User: The target is Activator of Hsp90 ATPase homologue 1/2-like C-terminal domain-containing protein, from Streptomyces.

Target sequence: MTVTVDDRIEREVYVPAPIDRVWRVLTTPEHIRVWYAPGGCEIDPHPGGRLRFRWDEHGEFHGQVERAVPDTLFRFRLALEPDHAPSGPGEATLVEFALSPEGQGTRLRLAESGIRALAVPDDAKAKHAEYATLSWTSALEELAAIAAASHN

Starting minibinder: MTIKEELKELYEENPEAFPEVLREYLADDRYSPEEKREFKRYARYFLRPLGYLVMKRERERRR

The predicted pose of the binder on its target:
Amino acid sequence: MTVTVDDRIEREVYVPAPIDRVWRVLTTPEHIRVWYAPGGCEIDPHPGGRLRFRWDEHGEFHGQVERAVPDTLFRFRLALEPDHAPSGPGEATLVEFALSPEGQGTRLRLAESGIRALAVPDDAKAKHAEYATLSWTSALEELAAIAAASHN
Amino acid sequence: MTIKEELKELYEENPEAFPEVLREYLADDRYSPEEKREFKRYARYFLRPLGYLVMKRERERRR
Repeated sequence: MTVTVDDRIEREVYVPAPIDRVWRVLTTPEHIRVWYAPGGCEIDPHPGGRLRFRWDEHGEFHGQVERAVPDTLFRFRLALEPDHAPSGPGEATLVEFALSPEGQGTRLRLAESGIRALAVPDDAKAKHAEYATLSWTSALEELAAIAAASHN
Repeated sequence: MTIKEELKELYEENPEAFPEVLREYLADDRYSPEEKREFKRYARYFLRPLGYLVMKRERERRR
């Protein structure tokens, strides 16, 4: 029996809010603790910037920003395991949020890639893909709700 | 016992089953859309670390 593991997760959501509002919700720690990392975060949203995302019982997942183009693109590497800096692709995935105008709102696209390159067994890669898909789906729904609520 | 308490207990006792049980709650017509949104919001406390937790337990079993 062959286990097939997708390297990439893709999700998208329409947000009925201006693109600069969506960018702020995406990159502001106060909002991130609501839609993503409930234990809080540190974020420097500039190239090379440091990211830390906390889940209380599991510690701190480390990340580093690769690209940050306001209102357009936010790309960062995110550690698979908490509490240490990843040493390369085998210990981190690449996460990318892309924003584009759509009507009077924003189309927000999420991709996480590099799952096949993780230095873990294939069944662990498959489980990561499954669980991260659920996590991003829920996170994007909450992000959209936050952005839309303030716009009212 | 609340759904929140049930999901936490499931995560702690049998984390590999958590995604399927969550899907079952979300498919259950007894819950309103607003209640299902709260299930998803609460599940977020567990979903990102879940992959790590399962991998960690697998490594421990292999030792």

All structures and binding outcomes here are computer predictions, not measurements.

The first design makes the change R23I in the binder's second helix, where the arginine forms a salt bridge with the target's E130. What happens?

Reply: Predicted binding is weaker than for the starting design, which remains the incumbent. The variant cannot be placed reliably on the target. Isoleucine has no charge to offer E130, so the lost pairing is a likely cause.

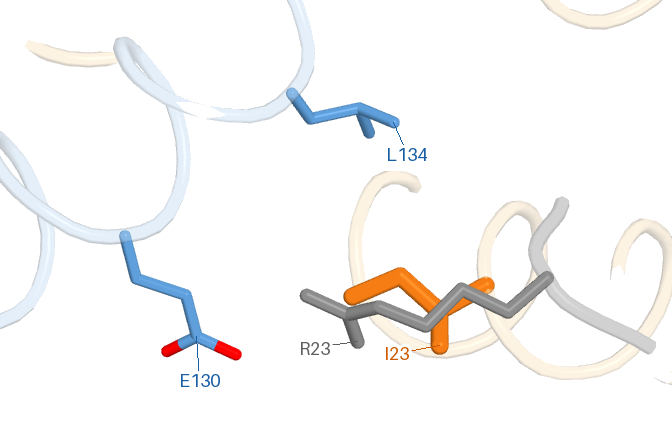
R23I beside the target's E130 and L134, with the old side chain gray, the new one orange and target residues blue. Each close-up shows one of several predicted models, with close polar atoms joined by dashes; a bond that most other predictions lack is treated as absent in the text.

User: In the binder's third helix, L50 rests against the target's Y131. What does L50N do?

Reply: Predicted binding is essentially unchanged, and the incumbent stays. Asparagine finds no lasting partner, but the binder's L47 and the backbone of its P15 now meet Y131, perhaps compensating.

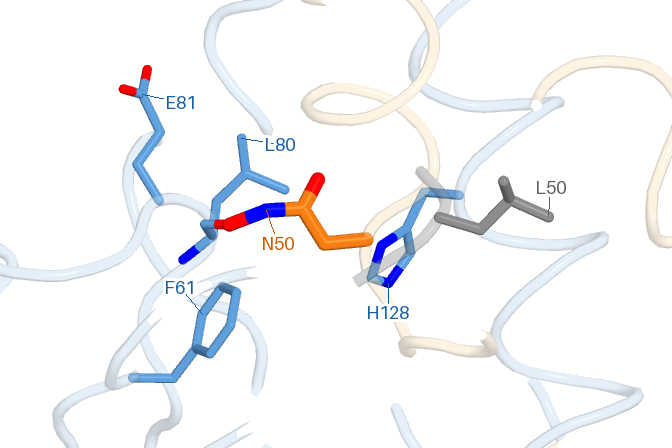
L50N near the target's F61, L80, E81 and H128, with the old binder overlaid on the new pose.

User: Further along that helix, M55 lies against the target's L80, V120 and A124. How does M55Q fare?

Reply: It is predicted to diminish binding and is dropped. No dependable pose emerges. Glutamine may give up methionine's fit to these nonpolar residues without bringing a strong interaction in exchange.

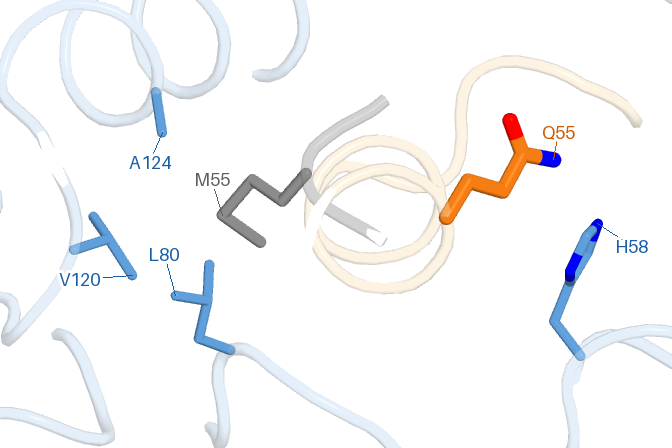
M55Q overlaid on the earlier design's pose, with the target's H58, L80, V120 and A124.

User: Next come Y11F and K40R together. Y11, in the first helix, touches and hydrogen-bonds to the target's H58. K40, in the third, lies along the target's E141 in a salt bridge and has a backbone hydrogen bond with its S138.

Reply: Predicted binding is stronger, making this the incumbent. F11 still touches H58 without the hydrogen bond, and R40 keeps the lysine's contacts. Elsewhere, the binder's Y45 reaches the target's D56 and its R48 reaches the target's F61, though R48 loses a salt bridge to the target's E112. The tyrosine hydroxyl seems dispensable, but neither change can be credited alone.

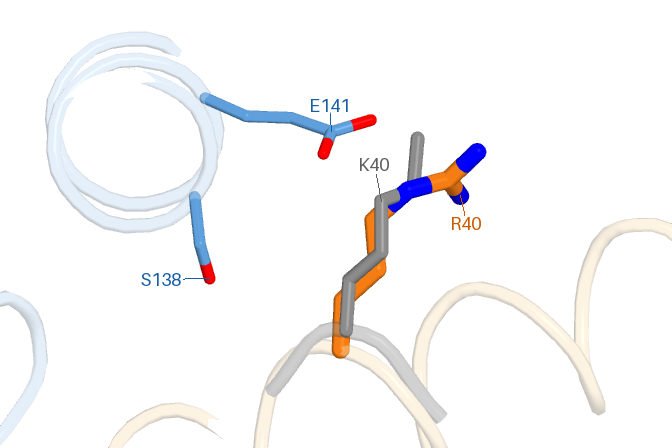
K40R with the target's S138 and E141.

User: On that incumbent, what about M55R, replacing the methionine that meets the target's L80, V120 and A124?

Reply: This change is predicted to boost binding and is carried forward. R55 still lies against L80 and A124, and it adds a hydrogen bond to the L80 backbone and a salt bridge with the target's E81. Arginine probably suits the site because its long stem covers nonpolar surface while its tip supplies the charge that glutamine lacks.

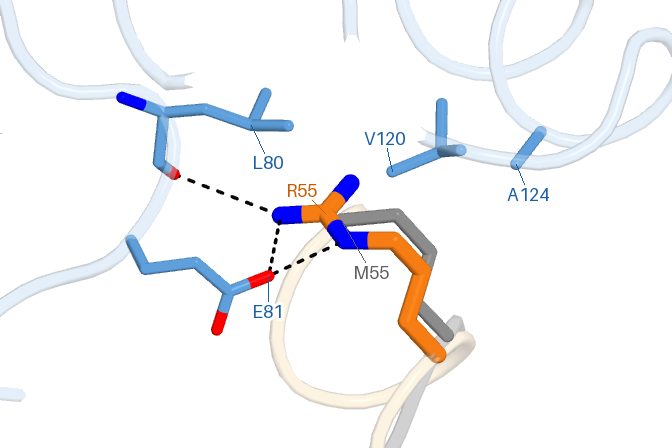
M55R with the target's L80, E81, V120 and A124.

User: The binder's P49, in the third helix, nestles against the target's W55, H58 and F61. What comes of P49I?

Reply: Weaker predicted binding, so the incumbent holds. Isoleucine touches the same rings, but the binder's R40 loses the target's S138 and E141. The branched side chain may shift how the helix sits.

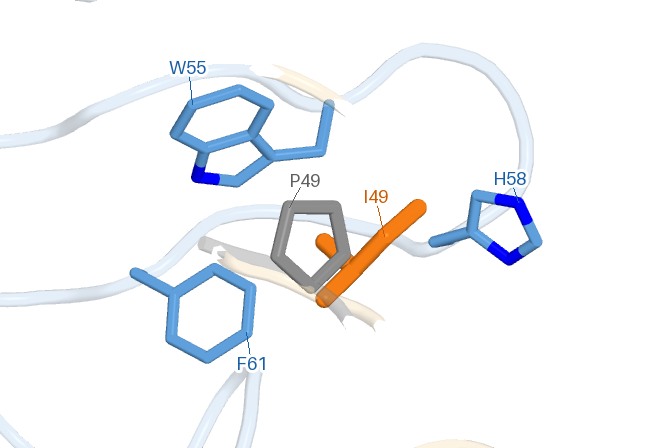
P49I with the target's W55, H58 and F61.

User: Now R40Y with R55F. The binder's R40 engages the target's S138 and E141, and its R55 engages the target's L80, E81 and A124.

Reply: Predicted binding is far weaker, and neither change is kept. Y40 only leans on S138, while F55 touches the target's E81, V120 and A124. The salt bridges to E141 and E81 are gone, as is the hydrogen bond to L80. Removing positive charge opposite glutamates plausibly hurts, though each change's share is unknown.

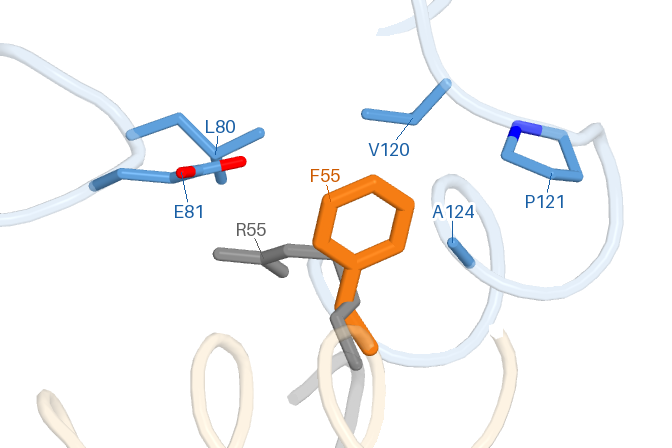
R55F with the target's L80, E81, V120, P121 and A124.

User: Another design pairs F11Y with R48P. F11 touches the target's H58. R48, in the third helix, lies against the target's W55, F61 and L78 and hydrogen-bonds to its A79 backbone.

Reply: The pair is predicted to diminish binding greatly and is discarded. The binder's placement becomes uncertain. Since F11Y restores a residue the starting design accommodates, suspicion falls on the proline, but this design cannot separate them.

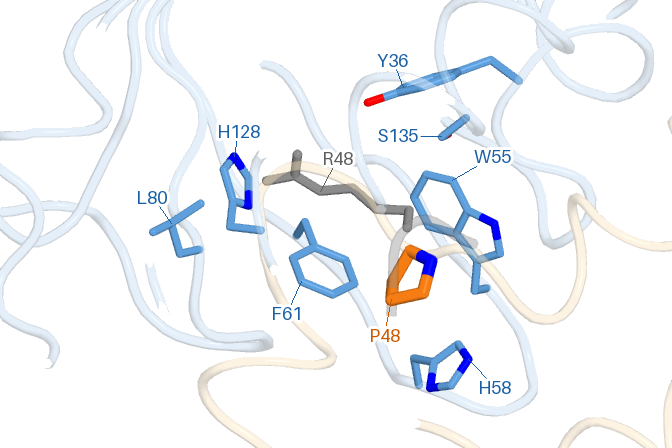
R48P with the target's Y36, W55, H58, F61, L80, H128 and S135.

User: And R48P alone, removing the same contacts with the target's W55, F61, L78 and A79?

Reply: Predicted binding is again far weaker than the incumbent's, with no trustworthy pose, so this change suffices for the loss. Proline has neither arginine's reach nor its hydrogen-bonding tip, and it may distort the helix next to the binder's P49.

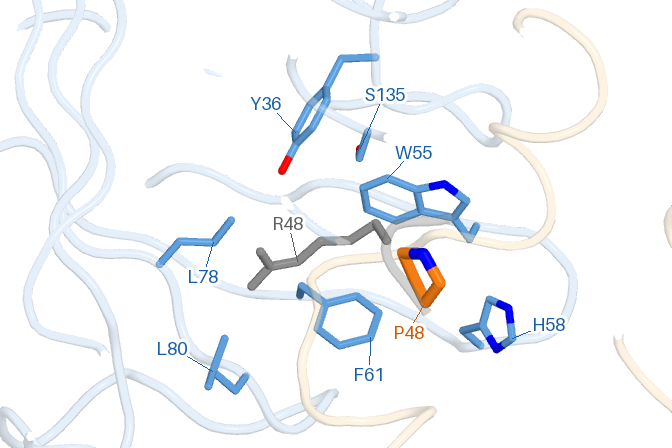
R48P with the target's Y36, W55, H58, F61, L78, L80 and S135.

User: What does P49G do to the proline that sits against the target's W55, H58 and F61?

Reply: It is predicted to diminish binding sharply and is set aside. The binder has no well-defined position on the target. Glycine removes the ring and loosens the backbone. Together with the isoleucine result, this suggests that proline's compact, rigid shape matters.

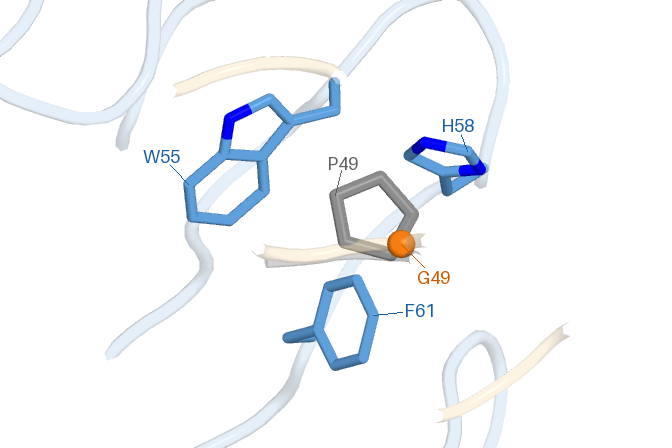
P49G with the target's W55, H58 and F61.

User: E16, in the binder's second helix, forms a salt bridge with the target's K127. What if E16R reverses its charge?

Reply: Predicted binding becomes much weaker, and the incumbent stands. R16 pairs with the target's D123 instead, while the binder's E20 comes close to the like-charged E130 of the target. The new salt bridge apparently cannot offset that repulsion and the loss of a partner for K127.

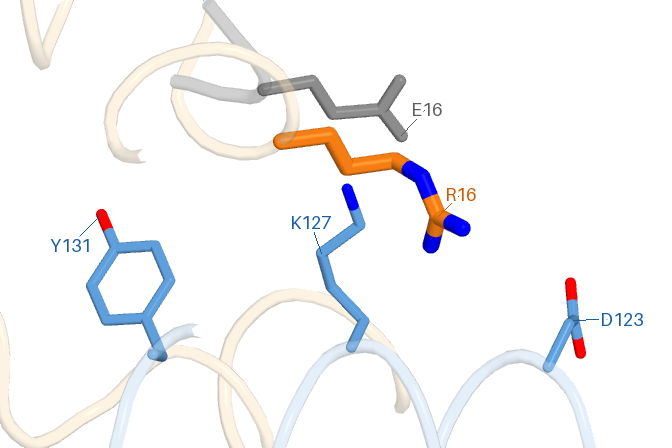
E16R with the target's D123, K127 and Y131.

User: The binder's V54, in the third helix, touches the target's Y131. How does V54A compare?

Reply: Its predicted binding is weaker, so valine stays. Alanine makes no consistent contact, probably being too short to reach the ring, and the binder's R44 loses its hold on the target's S138.

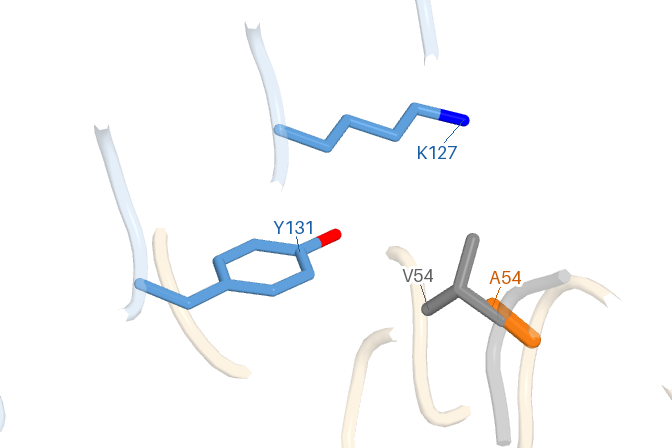
V54A with the target's K127 and Y131.

User: L50G removes another binder side chain that rests on the target's Y131. What follows?

Reply: The change is predicted to diminish binding and is not kept. G50 has no stable partner. The binder's F11 and P15 move onto Y131, but its R44 loses hydrogen bonds to the target's S138. Asparagine also gives up the leucine contact yet is tolerated, so glycine's flexibility or complete lack of a side chain is the likelier problem.

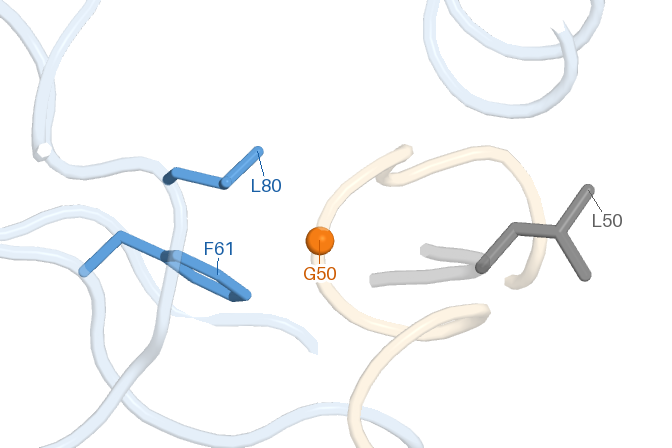
L50G near the target's F61 and L80, with the old binder overlaid on the new pose.

User: R48F puts an aromatic ring where the binder's arginine meets the target's W55, F61, L78 and A79 backbone. What is the result?

Reply: Far weaker predicted binding leaves the incumbent in place. No convincing complex is modelled. Despite the aromatic neighbours, nonpolar bulk seems insufficient: like proline, phenylalanine lacks a long flexible stem and a side-chain hydrogen-bond donor for A79.

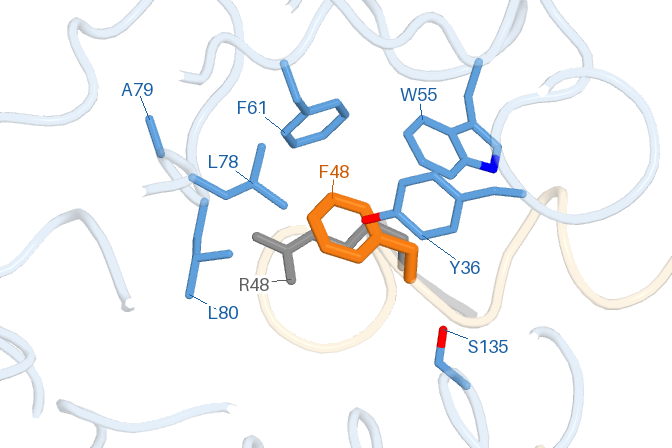
R48F with the target's Y36, W55, F61, L78, A79, L80 and S135.

User: Consider R48P with R55Q. The binder's R48 contacts the target's W55, F61, L78 and A79, and its R55 contacts the target's L80, E81 and A124.

Reply: Together they are predicted to diminish binding severely, and both are dropped. The pose is unresolved. R48P already does this alone, so the design says little about glutamine.

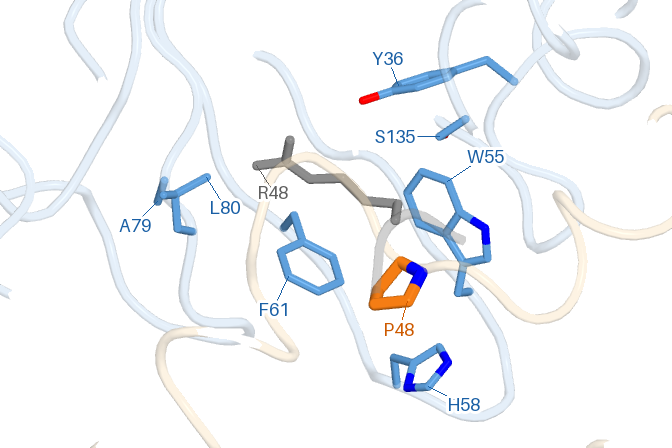
R48P with the target's Y36, W55, H58, F61, A79, L80 and S135.

User: G51, in the binder's third helix, only grazes the target's Y131. What happens with G51H?

Reply: Predicted binding is weaker, and glycine is retained. Histidine reaches the target's L80, H128 and Y131, but the binder's R40 and R44 lose contacts around the target's S138 and E141. The added bulk may lever the helix out of position, costing more than it gains.

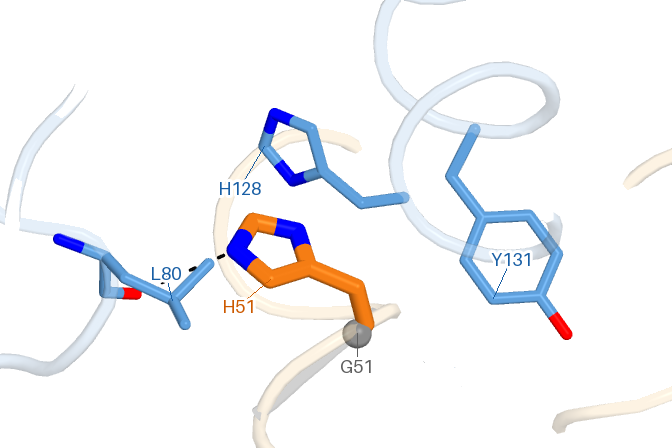
G51H with the target's L80, H128 and Y131.

User: Y45, also in the third helix, leans on the target's P38. What about Y45L?

Reply: Predicted binding is stronger, and this design becomes the incumbent. Leucine keeps the P38 contact. The binder's L22, R41 and L47 now touch the target's L134, E142 and Y131, respectively, while its R40 and R44 give up some contacts. A smaller nonpolar side chain may let the binder settle better, though the contacts offer no clear explanation.

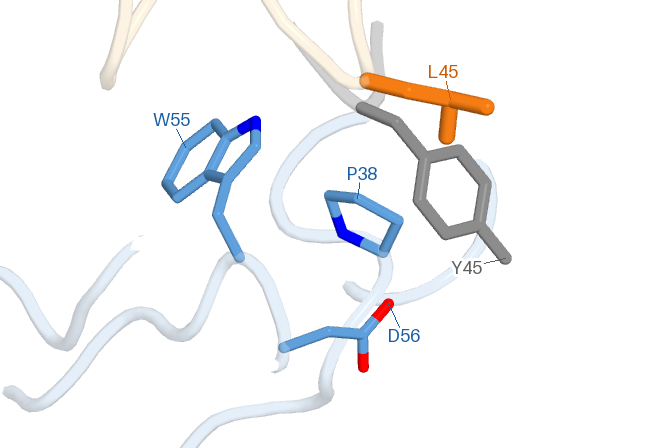
Y45L with the target's P38, W55 and D56.

User: With L45 in place, the binder's P49 touches the target's W55 and H58. How does P49I fare here?

Reply: It is predicted to diminish binding greatly, so the incumbent is unchanged. Isoleucine touches both residues and the target's F61, but the binder's F11, P19 and L22 lose the target's H58, E130 and L134, respectively. As before, a local fit seems to come at the expense of the wider interface.

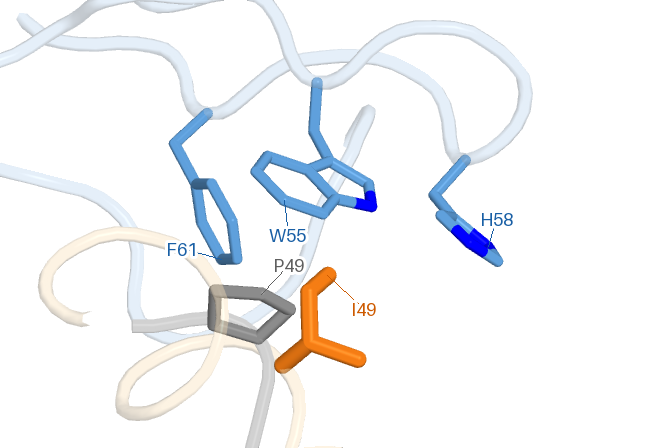
P49I with the target's W55, H58 and F61.

User: Which design is best overall, and what does this target want from a binder?

Reply: The best carries Y11F, K40R, Y45L and M55R. Its predicted binding is far stronger than the starting design's, and its interface is modelled with confidence.

Final sequence: MTIKEELKELFEENPEAFPEVLREYLADDRYSPEEKREFRRYARLFLRPLGYLVRKRERERRR

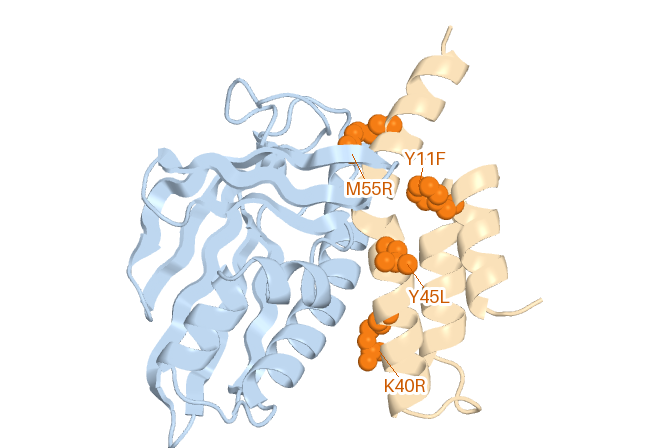
The whole final complex, with the target pale blue, the binder pale orange and side chains that differ from the start shown as orange spheres.

The predictions favor an interface carried mainly by the binder's third helix. At its centre, they favor arginine at binder position 48, lying along the target's W55, F61 and L78 and bonding to its A79 backbone, followed by proline against the target's W55 and H58. The binder's R44 hydrogen-bonds to the target's V34, W35 and S138, although no change tests it.

Around that centre, they favor complementary charges: binder R55 for the target's E81, R23 for its E130, E16 for its K127 and, less directly tested, R40 for its E141. Moderate nonpolar side chains suit binder position 45, with leucine on the target's P38, and position 54, with valine on its Y131. Position 50 accepts leucine or asparagine, and position 51 does better as glycine than histidine.

The predictions argue against replacing the binder's R48 or P49, removing or reversing those paired charges, shrinking positions 50 and 54, and crowding position 51. They favor extra local contact only when the rest of the interface stays well seated.